# A nanobody against an archaeal pilus assembly protein

The target, an archaeal pilus assembly protein or possibly one domain of it: MYADTDFFLALLKKNDWLKRNAERIYKNYKNEMWTSGLTLNELILISYREGNDPIEIVEKASRLIEIREPIIGTEGYLSACYLMKKYDMTPFDALHAVYCGKDAIISSDKKYDEIGLKRIKLEEK

The starting binder, a nanobody of 119 residues: EVQLVESGGGLVQPGGSLRLSCAASGFTFRGYYMSWVRQAPGKGLEWVSYISGRGSTTNYADSVKGRFTISRDNSKNTLYLQMNSLRAEDTASYYCARNFLKPRVIDVWGQGTLVTVSS

Predicted complex (target, then binder):
């Protein structure tokens, strides 16, 4: 199952209100989880914006969950653009959907339900 | 300067309604997800709702679903929260918030507006 950046923020930020849900999901599914370098790119950008140490955050994320680097090619980027136009998705959310492929996605973003992905609901419980 | 300014809070009886507004300035409003977050007295922050940049996607905490409606008017750079069927447990300071990349990452906060639901 694919974890997007939302899962890592819930798990790693000090006072995130979904932190307990993220910890429960991680405990139950950590050996079945993966993410992509796109998540690392987002974590770097968020760290830059917040003035946090990006090295620390990237190291923590890479130790927690398997990083895979699927090659999506130009067609994958065009698919992401289609998702953005049709579903009002942000660029990174659309790219996560393409990288996720046929896997379930772990996220609190209900937009993934609307586009037909199977979602492990981070916001529930 | 990026600013979010809430208004519309006040004292209301249980079962009543209020509409909160948030005036946004200093950024391209339609390009951002926006959120409402509340804090009851002596309690932590509770996410209430978010809305996508064009308003096509909305999401609500279970505690407010069916009673609250988030909306936005991108021509006026204004975010709204319509609160109906108010209960005592809805008493809180309500913050307008700008999301960054993800609905749960907030990079700009408003000052808050107080809603008190009391007989």
């Amino acid at each position: 199952m694919y974890a997007d950046t939302d899962f890592f923020l819930a798990l790693l930020k000090k006072n995130d209100w979904l932190k307990r849900n993220a910890e429960r999901i991680y405990k139950n599914y950590k050996n079945e989880m993966w993410t992509s370098g796109l998540t690392l790119n987002e974590l770097i950008l968020i760290s830059y914006r917040e003035g946090n140490d990006p090295i620390e955050i990237v190291e923590k994320a890479s130790r927690l969950i398997e990083i895979r680097e699927p090659i999506i090619g130009t067609e994958g980027y065009l698919s992401a653009c289609y998702l953005m136009k049709k579903y009002d998705m942000t660029p990174f959310d659309a790219l996560h959907a393409v990288y996720c492929g046929k896997d379930a996605i772990i996220s609190s973003d209900k937009k993934y339900d609307e586009i037909g992905l199977k979602r492990i609901k981070l916001e529930e419980k | 300067e990026v600013q979010l300014v809430e208004s519309g809070g006040g004292l209301v009886q249980p079962g009543g309604s209020l509409r909160l507004s948030c005036a946004a300035s200093g950024f391209t409003f339609r390009g951002y997800y926006m959120s409402w977050v509340r804090q009851a007295p002596g309690k932590g922050l509770e996410w209430v709702s978010y809305i996508s940049g064009r308003g096509s996607t909305t999401n609500y905490a279970d505690s407010v679903k069916g009673r609250f409606t988030i909306s936005r008017d991108n021509s006026k750079n204004t975010l709204y929260l319509q609160m109906n069927s108010l209960r005592a447990e809805d008493t809180a300071s309500y913050y307008c918030a700008r999301n960054f990349l993800k609905p749960r990452v907030i990079d700009v906060w408003g000052q808050g507006t107080l809603v008190t639901v009391s007989s």

The target site combines charged helical residues such as D6, E42, R49 and K110 with hydrophobic ones such as I46 and F92, alongside loops carrying W17, D88 and D109. Numbering runs sequentially along each chain, without an antibody scheme. All structures and outcomes here are computed predictions, and none comes from an experiment.

Each step is compared with the current lead, the best design so far. At first this is the starting nanobody, which has no reliable modelled position on the target.

## The CDR2 and CDR3 loops

What do L101->R and R104->K do in the binder's CDR3, where neither old residue has known contacts? The pair is predicted to bind worse and is dropped. It adds positive charge, but the binder's position remains uncertain, so no contact explains the result.

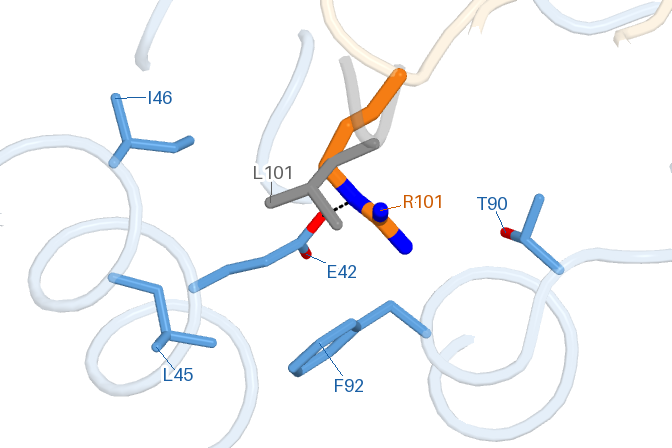
L101->R near target E42, L45, I46, T90 and F92, with the old side chain gray, the new one orange and target residues blue. In every panel, a dashed line is a polar contact in that particular model; the text goes by what most predictions agree on, which may be fewer bonds.

How does the binder take Y50->T in CDR2 with D107->N in CDR3, again without contacts to go on? Predicted affinity falls, and the start remains the current lead. An aromatic ring and a negative charge disappear together, and without a trustworthy pose neither loss can be blamed.

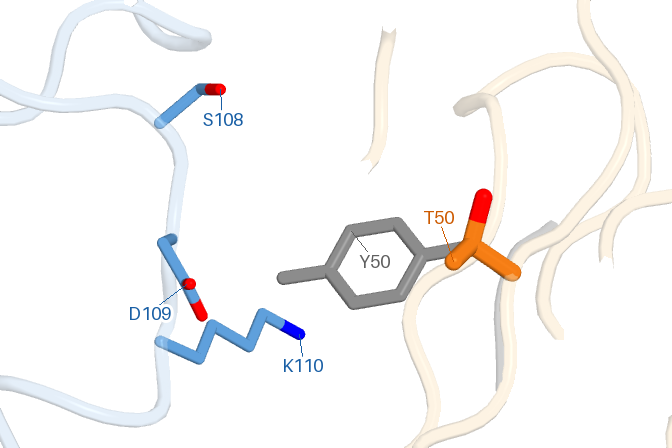
Y50->T beside target S108, D109 and K110.

What about T57->V, at a CDR2 threonine with no established partner? Predicted binding is essentially unchanged, and the change is not kept. Valine replaces a hydroxyl with a methyl while keeping the shape, and the binder still has no settled position.

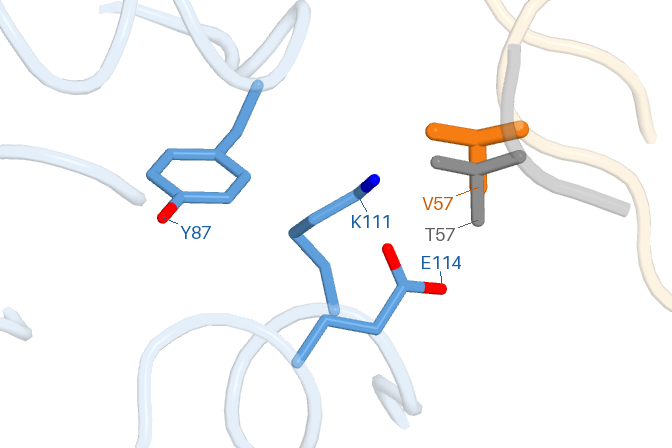
T57->V with target Y87, K111 and E114.

What follows from F100->V and L101->V, at CDR3 neighbors whose contacts are unknown? The combination is computed to be unfavorable and is set aside. Smaller side chains offer less surface to bury, though the pose is too uncertain to confirm that reason.

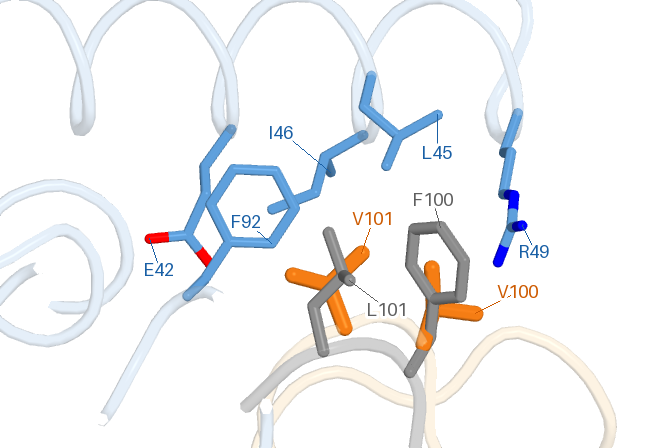
F100->V and L101->V near target E42, L45, I46, R49 and F92.

How do L101->P and R104->Q fare in the same unplaced loop? This variant is predicted to bind worse and is discarded. Proline restricts the backbone and glutamine removes a charge, but there are no dependable contacts to interpret.

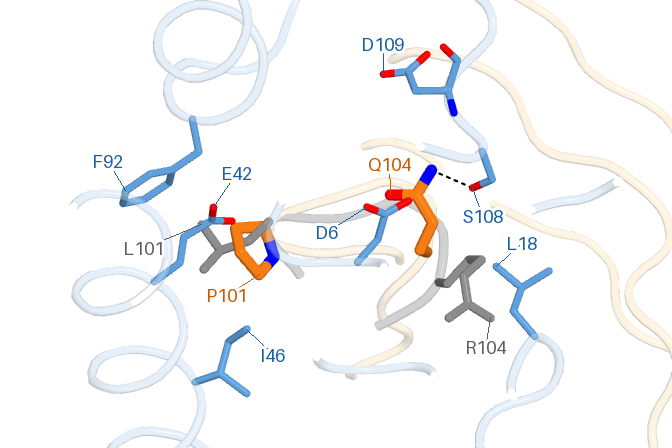
L101->P and R104->Q with target D6, L18, E42, I46, F92, S108 and D109.

And P103->V with R104->Y, two CDR3 residues without assigned partners? The modelled interface improves, and this design becomes the current lead. The binder now has a credible pose, with V103 against target S108 and D109, and Y104 against target W17, L18 and S108. An aromatic ring plausibly suits that largely hydrophobic patch better than arginine, although this step cannot separate the two changes.

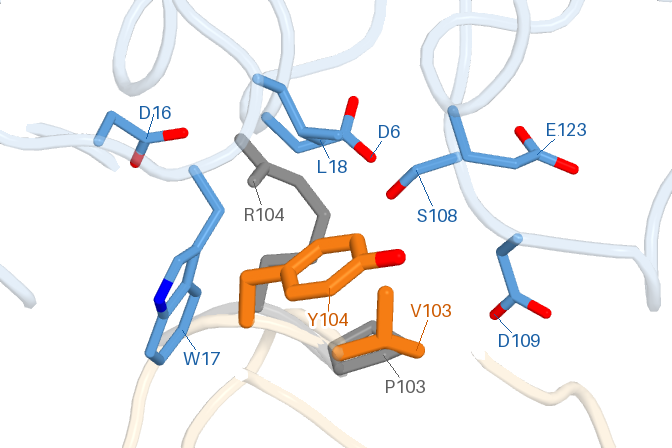
P103->V and R104->Y among target D6, D16, W17, L18, S108, D109 and E123.

## CDR2 along the target's D88 and K110

What does G53->L do, where the binder's glycine only grazes target D88? Predicted affinity rises, and the leucine is carried forward. It rests against target D88 and T90, probably covering surface that glycine, lacking a side chain, leaves open.

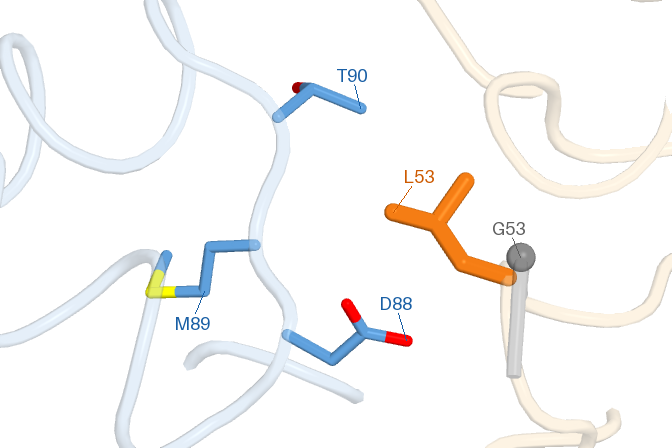
G53->L beside target D88, M89 and T90.

The binder's N59 lies against target K110, so what comes of N59->E? The change is predicted to destabilize the complex, and asparagine stays. The glutamate forms a salt bridge with K110 but also sits near the target's negative E123. Elsewhere, binder Y33 loses its packing on target D109, and binder V37 parts from target W17. Repulsion and these losses may outweigh the new bridge.

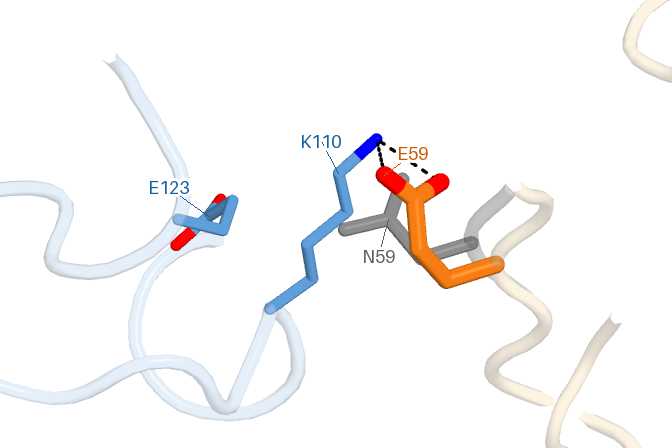
N59->E with target K110 and E123.

What happens with S52->M, at a CDR2 serine that just brushes target K111? Predicted affinity falls sharply, so the current lead stands. The binder can no longer be placed reliably. A long methionine may lack room where serine fits, but no contacts are available to show this.

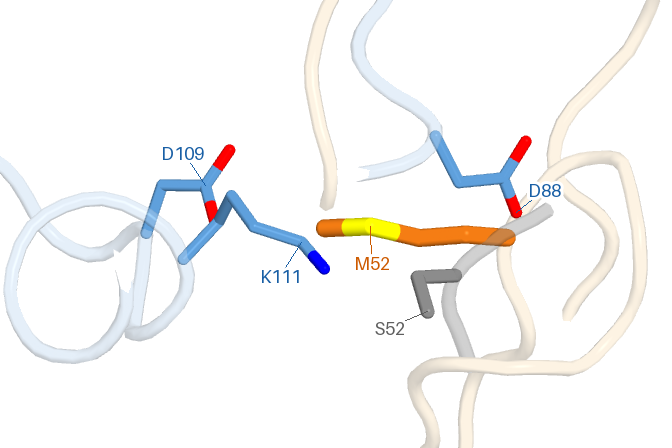
S52->M near target D88, D109 and K111.

## CDR3 and the target's acidic cluster

How does K102->Y play out, given that this binder lysine forms salt bridges with target D4, E42 and D93 and lies against T5 and D6? The variant is predicted to bind far worse and is rejected. Its pose becomes uncertain. The likely reason is that clustered carboxylates favor a positive partner, which a bulky, neutral tyrosine cannot supply.

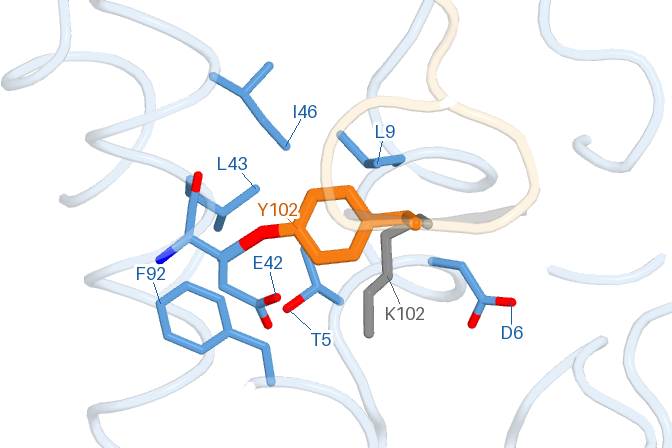
K102->Y among target T5, D6, L9, E42, L43, I46 and F92.

## Across CDR2 and CDR3

The binder's R54 meets target D88 through packing, a salt bridge and a backbone hydrogen bond, so what does R54->M do? The change is computed to be favorable and joins the current lead. Methionine keeps only the packing on D88, and binder T57 stops packing against target E114. These contacts do not explain the gain, though an exposed salt bridge can be worth little once the cost of shedding water is paid.

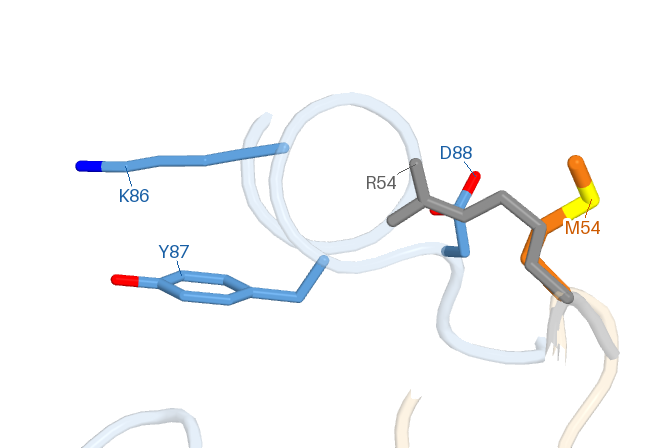
R54->M beside target K86, Y87 and D88.

What of T57->V together with V103->P? The binder's T57 lies against target K110 and K111 and hydrogen-bonds to K111 and E114, while its V103 touches target S108 and D109. The pair is predicted to stabilize the complex, and both changes are kept.

V57 gives up the hydrogen bonds and nestles against K110, K111 and E114, perhaps using the carbon stretches of their side chains. The restored P103 touches D109 and may stiffen CDR3, while binder K102 gains packing on target D4. Neither change can take sole credit, since the earlier test of T57->V alone is in a binder without a settled pose.

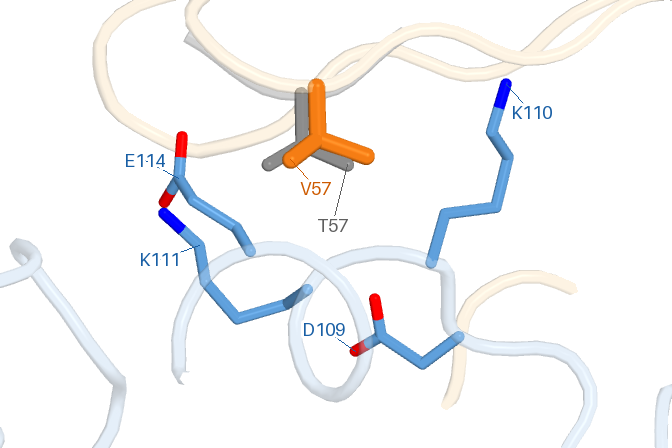
T57->V with target D109, K110, K111 and E114.

What is the effect of L53->Y and L101->H, when binder L53 rests on target T90 and binder L101 on target L45, I46 and F92? The modelled interface deteriorates greatly, and both leucines stay. No reliable pose remains. Polar histidine may suit the hydrophobic patch poorly, or tyrosine may be too large at 53, and this step cannot tell which.

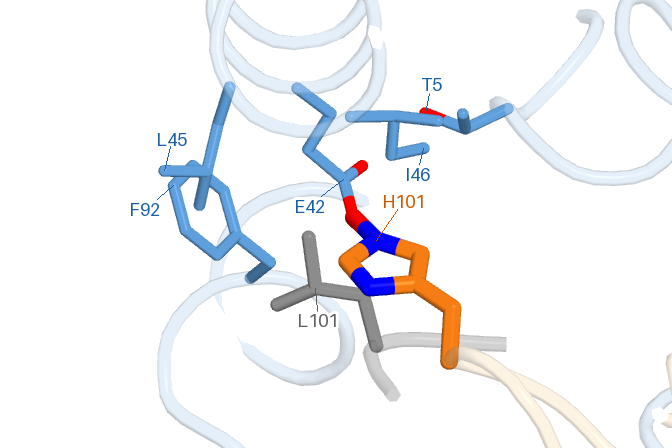
L101->H near target T5, E42, L45, I46 and F92.

How does V57->Y fare, replacing the binder valine that sits against target K110, K111 and E114? Predicted affinity falls steeply, and valine is retained. Tyrosine touches target D88, K111 and E114 but leaves K110. Binder S52 gains a hydrogen bond to D88, as do L53 and M54 through backbone bonds. However, binder S56 loses its hydrogen bonds to K111 and E114, and binder V105 loses target I46. The ring seems to shift CDR2 toward D88 at the expense of more useful contacts.

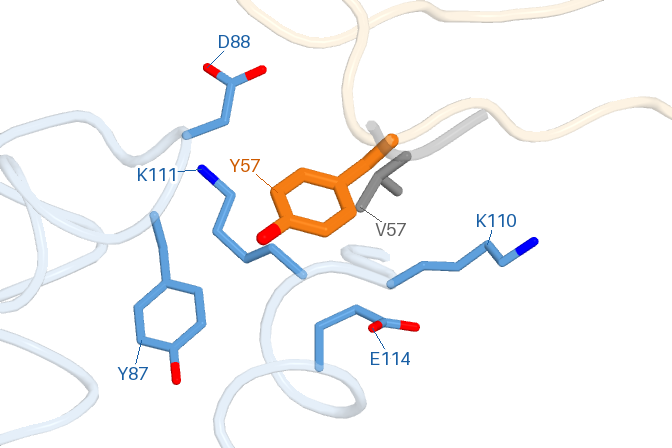
V57->Y among target Y87, D88, K110, K111 and E114.

What if V57->Y comes with S56->V, altering both that valine and the binder serine that hydrogen-bonds to target K111 and E114? This design is predicted to bind much worse than the current lead and is not adopted. V56 touches target D88, and Y57 again meets D88, K111 and E114. New hydrogen bonds link binder Y33 to K111, binder S52 to D88, and binder M54 to D88 through the backbone. The serine's bonds are gone, but V57->Y alone already brings a large predicted loss, so the effect of S56->V is unclear.

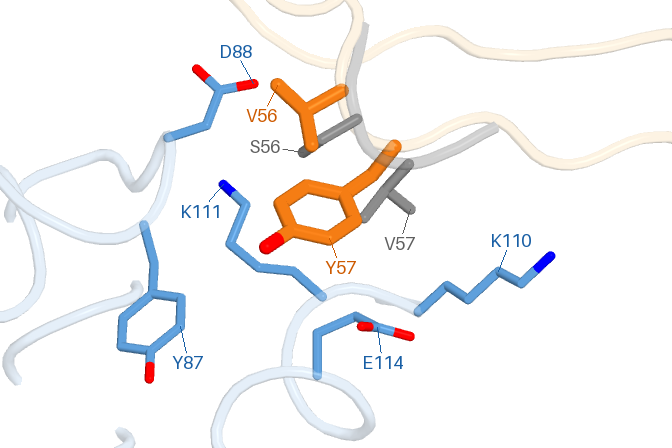
S56->V and V57->Y with target Y87, D88, K110, K111 and E114.

## The whole interface

The best design overall carries G53->L, R54->M, T57->V and R104->Y, with proline back at 103. It is predicted to bind far better than the start, and its interface is modelled with confidence.

Its sequence: EVQLVESGGGLVQPGGSLRLSCAASGFTFRGYYMSWVRQAPGKGLEWVSYISLMGSVTNYADSVKGRFTISRDNSKNTLYLQMNSLRAEDTASYYCARNFLKPYVIDVWGQGTLVTVSS

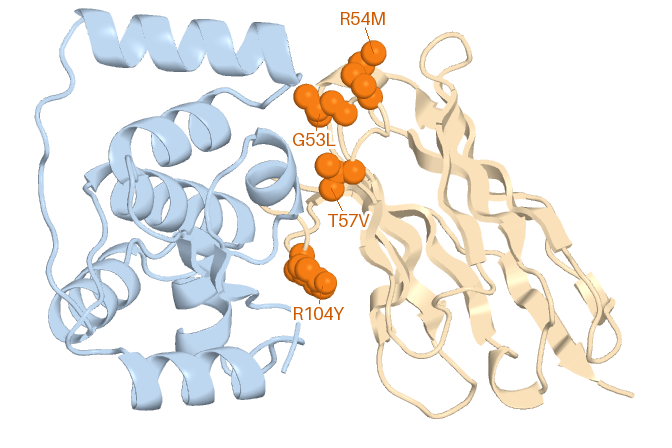
The whole final complex, with the target pale blue, the binder pale orange and side chains that differ from the start as orange spheres.

What does this target want from a binder? In CDR3, the predictions favor a positive lysine at 102 for the target's D4, E42 and D93. They favor hydrophobic side chains beside it, with F100, L101 and V105 covering the area around target I46. An aromatic residue at 104 meets target W17 and L18, while binder I106 and framework V37 and W47 also pack around W17. Binder D107 pairs with target R49, although binder R98 brings a like charge nearby.

In CDR2, the predictions favor small residues at 52 and 57, leucine at 53 against target T90, and methionine at 54 against target D88. Polar groups complete the modelled fit: binder S56 bonds to target K111 and E114, binder Y50 to the backbone of target S108 and K110, and neutral binder N59 to target E123.

The predictions argue against bulk at binder positions 52 and 57, a negative charge at 59, and trading the lysine at 102 for an aromatic ring. They also caution against judging a change by its new salt bridges or hydrogen bonds alone, since what it displaces can matter more.